# Reading a nanobody interface on the LeuA allosteric domain

The starting design is a 123-residue nanobody whose three binding loops, CDR1 to CDR3, lie across strands and helices of its target, a Thermotogota protein containing the allosteric (dimerisation) domain of 2-isopropylmalate synthase LeuA.

Target sequence: MTDIKKLENIISQISGVIAARVVPDGDGISEIHVMADASKNSKQVVRDVETAIMASIGSKIDRKIISVAQMSSAHLPKQESRVTSLNIEEDGKKLVVTVTIDVGGESYTGSASGPKTSIQNLKTSALAVIDALEERTEGIFSVDDVRILTLAGKEFLICHITKSEGSEEVSLIGSAELIGDPMKAAASAALDVMLRV

Starting nanobody: EVQVVESGGGLVQPGGSLRLSCAASGFTSSVDGRVIAWYRQAPGNQHERVAIIFPSGKTNYPDSVKGRFTISRDNAKNTGYLQMNSLKSEDTAVYYCARRGLDESPNRFRWYWGQGTQVTVSS

Predicted structure:
Amino acid sequence: MTDIKKLENIISQISGVIAARVVPDGDGISEIHVMADASKNSKQVVRDVETAIMASIGSKIDRKIISVAQMSSAHLPKQESRVTSLNIEEDGKKLVVTVTIDVGGESYTGSASGPKTSIQNLKTSALAVIDALEERTEGIFSVDDVRILTLAGKEFLICHITKSEGSEEVSLIGSAELIGDPMKAAASAALDVMLRV
Amino acid sequence: EVQVVESGGGLVQPGGSLRLSCAASGFTSSVDGRVIAWYRQAPGNQHERVAIIFPSGKTNYPDSVKGRFTISRDNAKNTGYLQMNSLKSEDTAVYYCARRGLDESPNRFRWYWGQGTQVTVSS
Repeated sequence: MTDIKKLENIISQISGVIAARVVPDGDGISEIHVMADASKNSKQVVRDVETAIMASIGSKIDRKIISVAQMSSAHLPKQESRVTSLNIEEDGKKLVVTVTIDVGGESYTGSASGPKTSIQNLKTSALAVIDALEERTEGIFSVDDVRILTLAGKEFLICHITKSEGSEEVSLIGSAELIGDPMKAAASAALDVMLRV
Repeated sequence: EVQVVESGGGLVQPGGSLRLSCAASGFTSSVDGRVIAWYRQAPGNQHERVAIIFPSGKTNYPDSVKGRFTISRDNAKNTGYLQMNSLKSEDTAVYYCARRGLDESPNRFRWYWGQGTQVTVSS
């Protein structure tokens, strides 16, 4: 008679809990698995889970069946959105950049062309990302500037994009650490903007 | 130089159909000009976007024309189309095609517009 899904929902609503899984054993509970952020220590999470279950079903449970895995709140997974490929080909005196981007399990493809210079190649890479993702949002976008900056011994690619919607313009900054390929860093910086619009 | 030219407008009875064409020339890359939008403006009204098609083939329409208007494109001919069915008197307007291309200096997106084609729906 214990509604496992209801219990999982109740535990998931506890402050600091990201997810919960309840393993049944007949009419009882054999295991409770809790994923929590770092806002509380694990002993506090166990007590909160124990209290919530007592309030919900009126039964005391053995704390030993509760296991807590804690994650750093600064490192939630960000694997839902990324540039998965970047292809470069020549079209006359121009470079054509084609990107493929995963956003939330859906794949998007965009392309752009531009003059073959080092800074313009980076702008073309950013434009390809806008081409791929502009359909997800309202407005018109332009890439205004792309810069590489060194901060604390690391290189970052900074992308300035303007969003126009009606008579309003909004200035947006995207960034990505430059590790190896500056073309992919430019795409990642533009993606940083397009995910927030 | 990029040029966008609309055609296919005219006079039609209510309930009739028209197909507008949007030919483009002067794009220097095969990947440019693939985003196509249609706008309309009646006297005294603001411009209204009535269709857009993205490189993926995804389309969007406002409720006022959804189910009646269909945008399509033929990339090989560098031409977009707007099929307008079940036309109503309120569809009377000048229709403009807009194509998104690359502005080579300073290397950014730019919209290129045609001069418009008149569509008149009257009995």

All structures and effects described here come from computational prediction, not measurement. Numbering is sequential along each chain rather than by an antibody scheme.

CDR1 meets the target's strands around Lys94 and Ser113, CDR2 sits by target Glu135, and CDR3 runs along the target's helical surface from Gln120 to Glu134. Each variant is built from and compared with the baseline, the best design so far.

## 1. Pro55Gly + Lys58Arg

What do these two CDR2 mutations do?

Prediction: The variant ranks higher and becomes the baseline. Where Lys58 only rested against target Glu135, Arg58 forms a salt bridge with it and lies against target Tyr108. Arginine's flat, charged tip plausibly suits both partners. Position 55 grazes target Asp131 as either proline or glycine, but the effects of the two mutations cannot be separated.

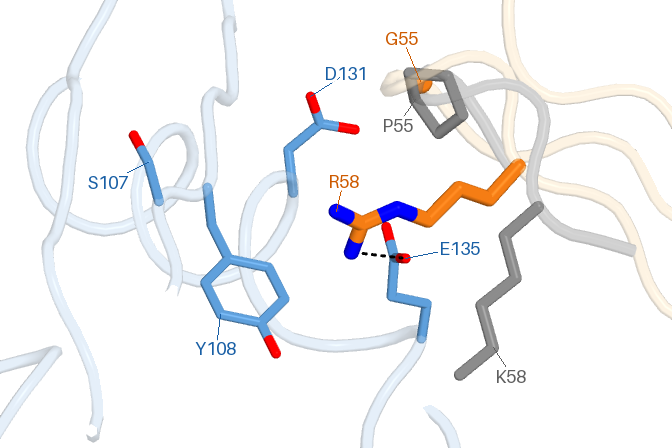
Pro55Gly + Lys58Arg, with old side chains gray, new ones orange, and target Ser107, Tyr108, Asp131 and Glu135 blue. Throughout, dashed lines are the polar contacts of just the one model drawn; the text follows the consensus of the predictions, so the two can differ.

## 2. Gly55Arg + Phe109Val

How does the design fare with a larger residue in CDR2 and a smaller one in CDR3?

Prediction: It ranks far lower, and the nanobody cannot be placed reliably. In the baseline, Phe109 covers target Leu127 and Ile130, a hydrophobic patch that valine may be too short to fill. Arginine could also crowd the spot where Gly55 approaches target Asp131.

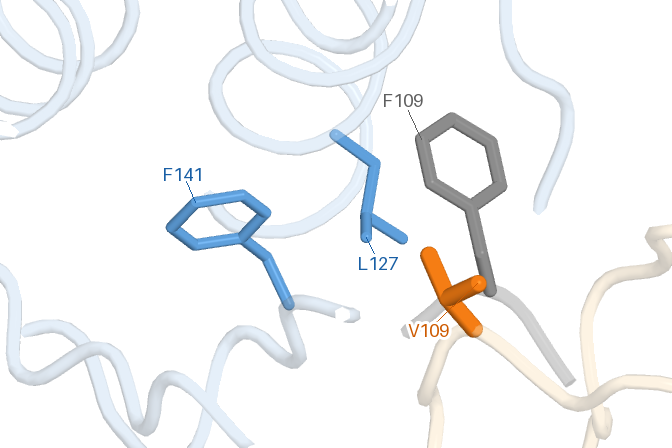
Phe109Val near target Leu127 and Phe141, with the old binder laid onto the new pose.

## 3. Ser29Arg

What happens when this CDR1 serine becomes arginine?

Prediction: The mutation is predicted to be very harmful. Ser29 hydrogen-bonds to target Ser113, whereas the variant has no dependable pose. A long, positive side chain probably fits poorly against these strands, where target Lys94 carries the same charge.

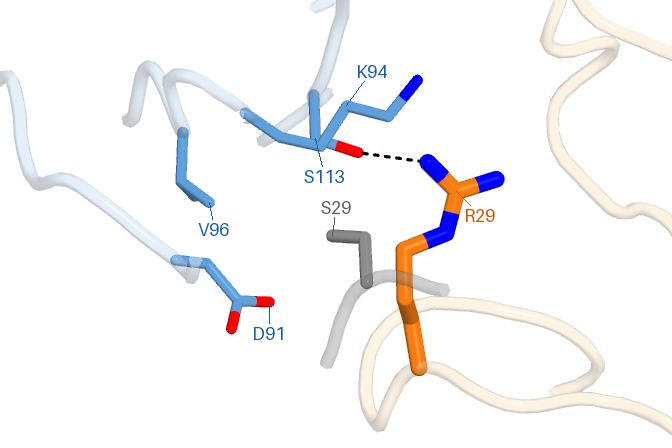
Ser29Arg with target Asp91, Lys94, Val96 and Ser113.

## 4. Glu104Lys + Asn107Thr

How does CDR3 respond to a charge reversal paired with a polar swap?

Prediction: This variant comes out behind. Glu104 had a salt bridge to target Lys94 and touched Pro115; Lys104 finds no lasting partner. Thr107 still contacts target Gln120 and Lys123, but lacks asparagine's hydrogen bond to Gln120. Elsewhere, binder Val31 loses target Ser111, and binder Arg108 loses target Ser142. Either mutation could be responsible.

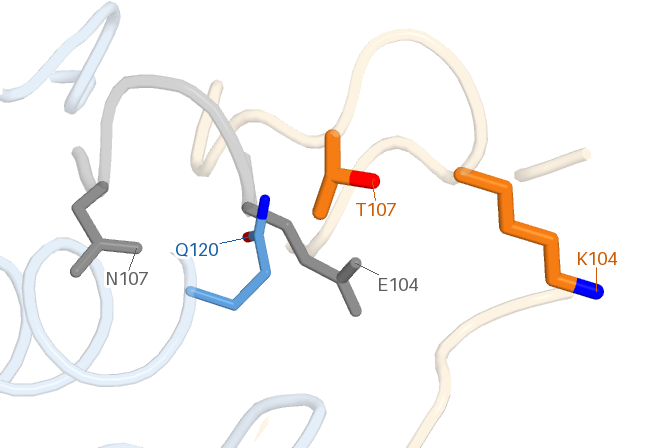
Glu104Lys + Asn107Thr and target Gln120, with the old binder overlaid on the new pose.

## 5. Arg100Glu + Glu104Asp

What follows from reversing one CDR3 charge and shortening an acidic side chain?

Prediction: The design falls far behind, with no trustworthy placement. Arg100 normally bridges target Asp131 and Glu134, and both acids would be expected to repel a glutamate. That is the likelier cause, although Asp104 might also struggle to reach target Lys94.

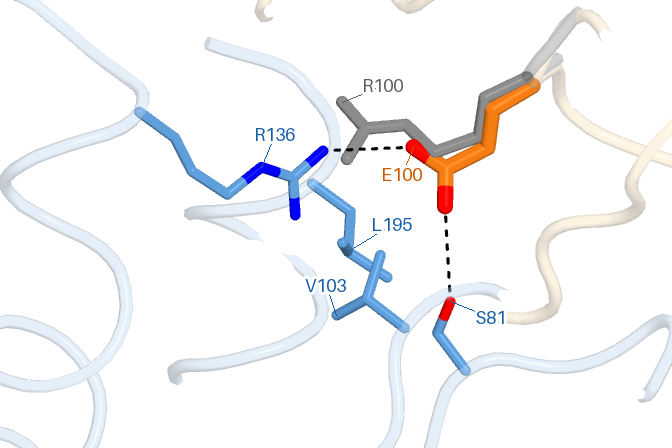
Arg100Glu with target Ser81, Val103, Arg136 and Leu195, the old binder superimposed on the new pose.

## 6. Val31Ala

What is the effect of trimming this CDR1 side chain?

Prediction: The variant ranks lower, and its pose is uncertain. Val31 nestles among target Val96, Ser111, Ala112 and Ser113. With two fewer carbons, alanine presumably leaves this part of the strand surface underfilled.

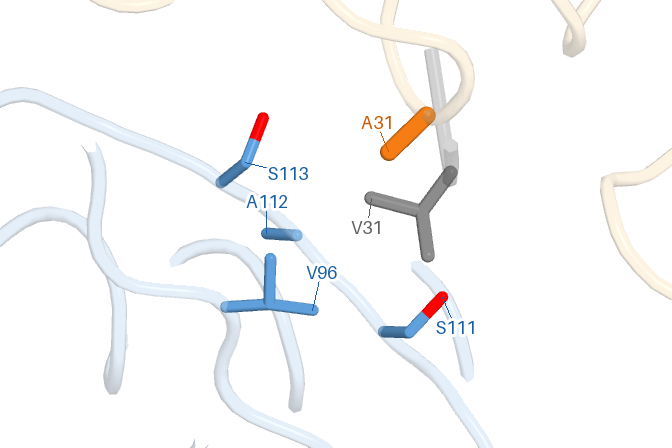
Val31Ala beside target Val96, Ser111, Ala112 and Ser113.

## 7. Ser30Glu + Gly55Pro

What if CDR1 gains an acid while position 55 returns to proline?

Prediction: The pair is predicted to be strongly harmful, leaving no reliable pose. Ser30 hydrogen-bonds to target Asp91 through both backbone and side chain, so glutamate would bring like charges together. Because the starting design accommodates Pro55, suspicion falls mainly on Glu30, though it is not tested alone.

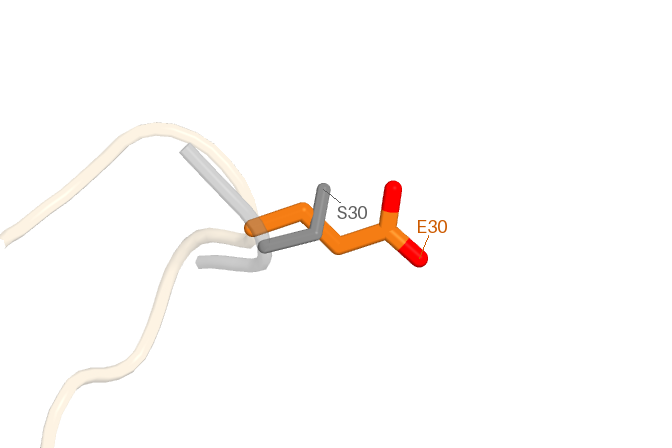
Ser30Glu, with the old binder laid onto the new pose and no target residue close enough to draw.

## 8. Val35Tyr + Arg108His

How do ring-bearing side chains fare at these CDR1 and CDR3 positions?

Prediction: Together they rank much lower, and the complex has no convincing arrangement. Val35 only skims target Asp131 and Glu134, but tyrosine may be too bulky there. Histidine may also fail to reproduce the contact of Arg108 with target Ser142.

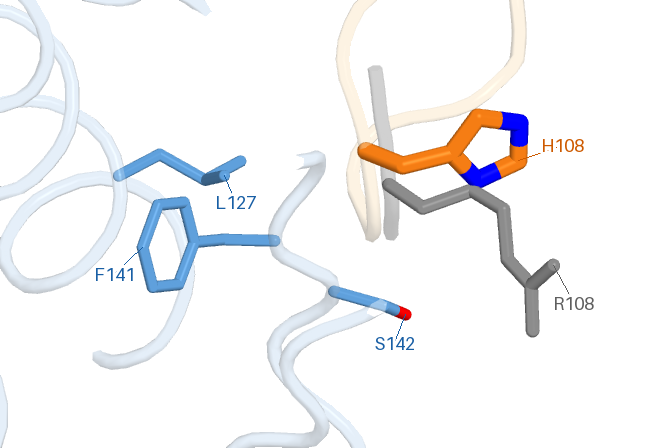
Arg108His with target Leu127, Phe141 and Ser142.

## 9. Phe54Lys + Arg100Tyr

What happens if CDR2 trades a ring for a positive charge and CDR3 does the opposite?

Prediction: The variant comes out far behind, and where it sits is unclear. Tyrosine cannot make the salt bridges of Arg100 to target Asp131 and Glu134, and Lys54 removes the ring that lay against target Glu135. A positive charge at this other position does not appear to compensate.

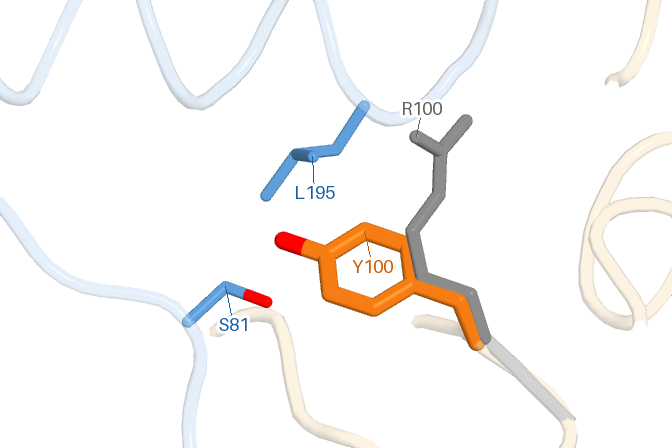
Arg100Tyr with target Ser81 and Leu195, the old binder overlaid on the new pose.

## 10. Val35Lys + Arg100Ala

What if the positive charge moves from CDR3 to CDR1?

Prediction: This ranks far lower, without a credible pose. Val35 borders target Asp131 and Glu134, the acids that Arg100 engages, yet lysine there does not rescue the design. Every variant lacking Arg100 drops sharply, which suggests an anchoring role, although each carries a second mutation.

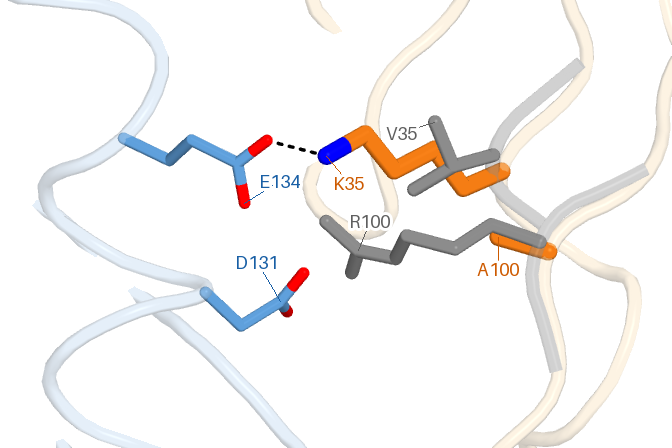
Val35Lys + Arg100Ala beside target Asp131 and Glu134.

## 11. Arg110Leu

How does replacing this CDR3 arginine with leucine affect the design?

Prediction: The mutation is predicted to be helpful and joins the baseline. Neither side chain touches the target consistently, so direct contacts do not explain the gain. The loop may settle differently: binder Arg100, Leu102 and Pro106 gain packing against target Glu134, Ser113 and Pro115, respectively. Meanwhile, binder Glu104 loses its salt bridge to target Lys94, and binder Asn107 loses its hydrogen bond to Gln120 and its packing against Lys123.

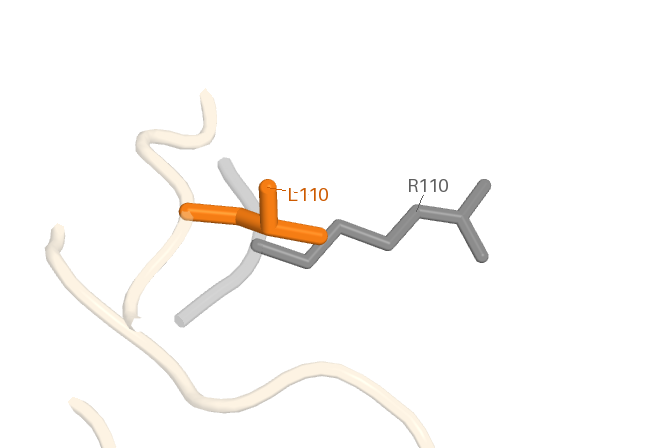
Arg110Leu, with no target residue near enough to be shown.

## 12. Ser56Asp + Phe109Tyr

What comes of adding an acid to CDR2 and a hydroxyl to CDR3?

Prediction: The combination is predicted to be very harmful, and no clear pose emerges. Ser56 lightly contacts target Thr109 and Glu135, so aspartate could be repelled by the latter. Phe109 lies against target Leu127, Ile130 and Asp131, where a hydroxyl may be costly to bury. Either or both could matter.

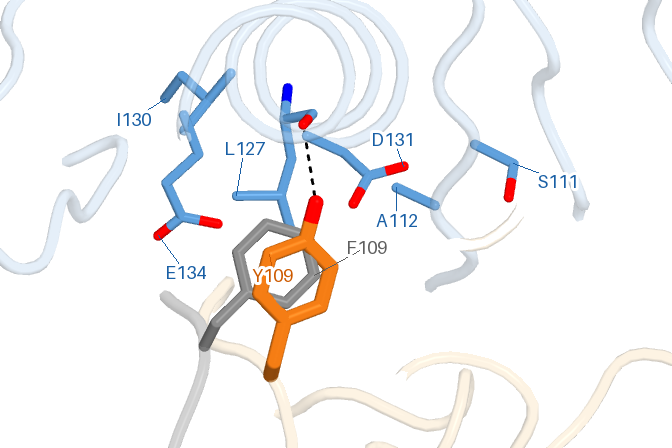
Phe109Tyr among target residues including Ala112, Leu127, Ile130 and Asp131.

## 13. Phe54Tyr + Leu102Val

What about a hydroxyl on the CDR2 ring, together with a shorter CDR3 side chain?

Prediction: The variant comes out ahead, and both mutations are carried forward. Tyr54 keeps phenylalanine's contacts with target Glu134 and Glu135. Leu102 pressed against target Ser113, whereas Val102 only brushes Lys94, Ser113 and Leu127.

Elsewhere, binder Asp32 gains a salt bridge to target Lys94 and takes over from binder Ser29 in hydrogen-bonding to Ser113. The backbone of binder Ser105 bonds to target Gln120, while Arg100 loses packing against Glu134 but keeps its salt bridges. The smaller valine may make room for Asp32, but neither mutation can be credited alone.

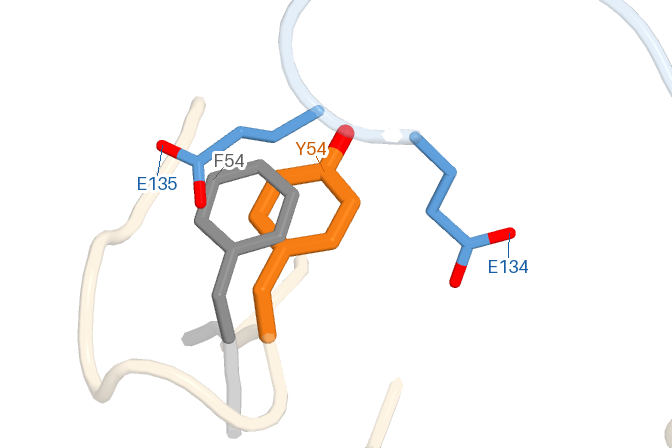
Phe54Tyr beside target Glu134 and Glu135.

## 14. Asn107Tyr + Phe109Ser

What results when CDR3 gains a ring at one position and loses one at another?

Prediction: The design ranks lower, and its pose shifts. Asn107 had hydrogen bonds to target Lys123 and, backbone to backbone, Val143. Tyr107 instead contacts target Gly114, Pro115, Gln120 and Lys123 and hydrogen-bonds to Ser113 and Thr124. Ser109 bonds to the backbone of target Val143, but of phenylalanine's partners, Ala112, Leu127, Ile130 and Asp131, it keeps only Leu127.

Binder Ser29 and Glu104 regain earlier bonds, while Ser30 loses its hold on target Asp91. The new contacts apparently do not repay what is lost.

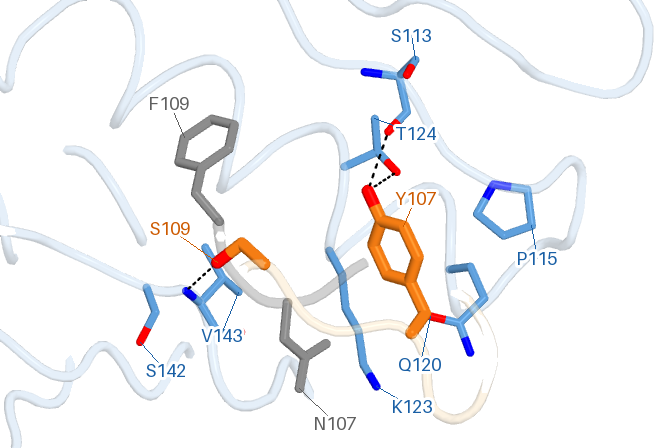
Asn107Tyr + Phe109Ser with target residues including Gln120, Lys123, Thr124 and Val143, the old binder superimposed on the new pose.

## 15. Pro106Gly

What does glycine do in place of this CDR3 proline?

Prediction: It is predicted to be harmful. Pro106 fits against target Pro115, Gln120, Lys123 and Leu127, all of which Gly106 scarcely reaches. The proline ring probably supplies both contact surface and loop stiffness.

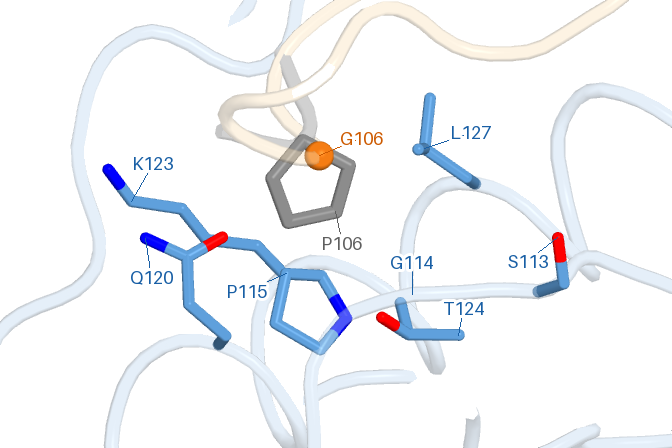
Pro106Gly with target residues including Pro115, Gln120, Lys123 and Leu127.

## What this target wants from a binder

The best design is variant 13, which carries Phe54Tyr + Pro55Gly + Lys58Arg + Leu102Val + Arg110Leu. It ranks far higher than the start, and its interface is predicted with confidence.

Final nanobody: EVQVVESGGGLVQPGGSLRLSCAASGFTSSVDGRVIAWYRQAPGNQHERVAIIYGSGRTNYPDSVKGRFTISRDNAKNTGYLQMNSLKSEDTAVYYCARRGVDESPNRFLWYWGQGTQVTVSS

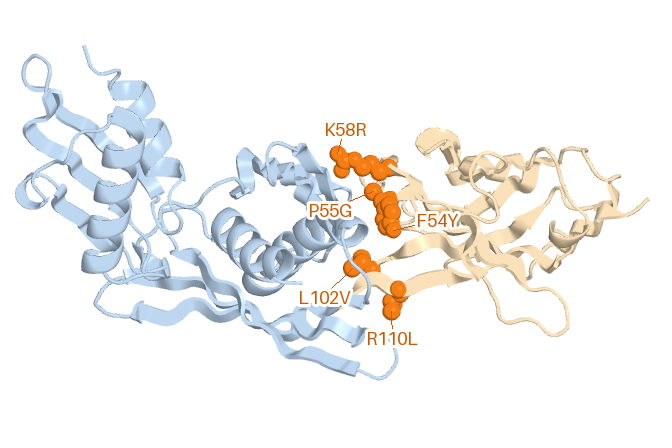
The final complex, with the target pale blue, the binder pale orange, and side chains that differ from the start as orange spheres.

At the target's acidic helical patch, the predictions favor arginines: binder Arg100 for Asp131 and Glu134, and binder Arg58 for Glu135, with an aromatic ring at position 54 alongside. Around target Leu127 they favor nonpolar rings, with binder Phe109 extending to Ile130 and binder Pro106 to Pro115. Between these two, binder Asn107 pairs with the backbone of target Val143.

On the strands, the predictions favor compact CDR1 residues: Ser29 and Ser30 bonding to target Asp91, Val31 filling the space by target Val96, and Asp32 pairing with target Lys94. Leucine is preferred to arginine at binder position 110, apparently indirectly.

The predictions argue against arginine at binder position 29 and against trimming Val31 or Pro106. On the weaker evidence of paired mutations, they also disfavor replacing Arg100 or Phe109, enlarging Val35, and placing acids at positions 30 or 56, opposite the target's own acids.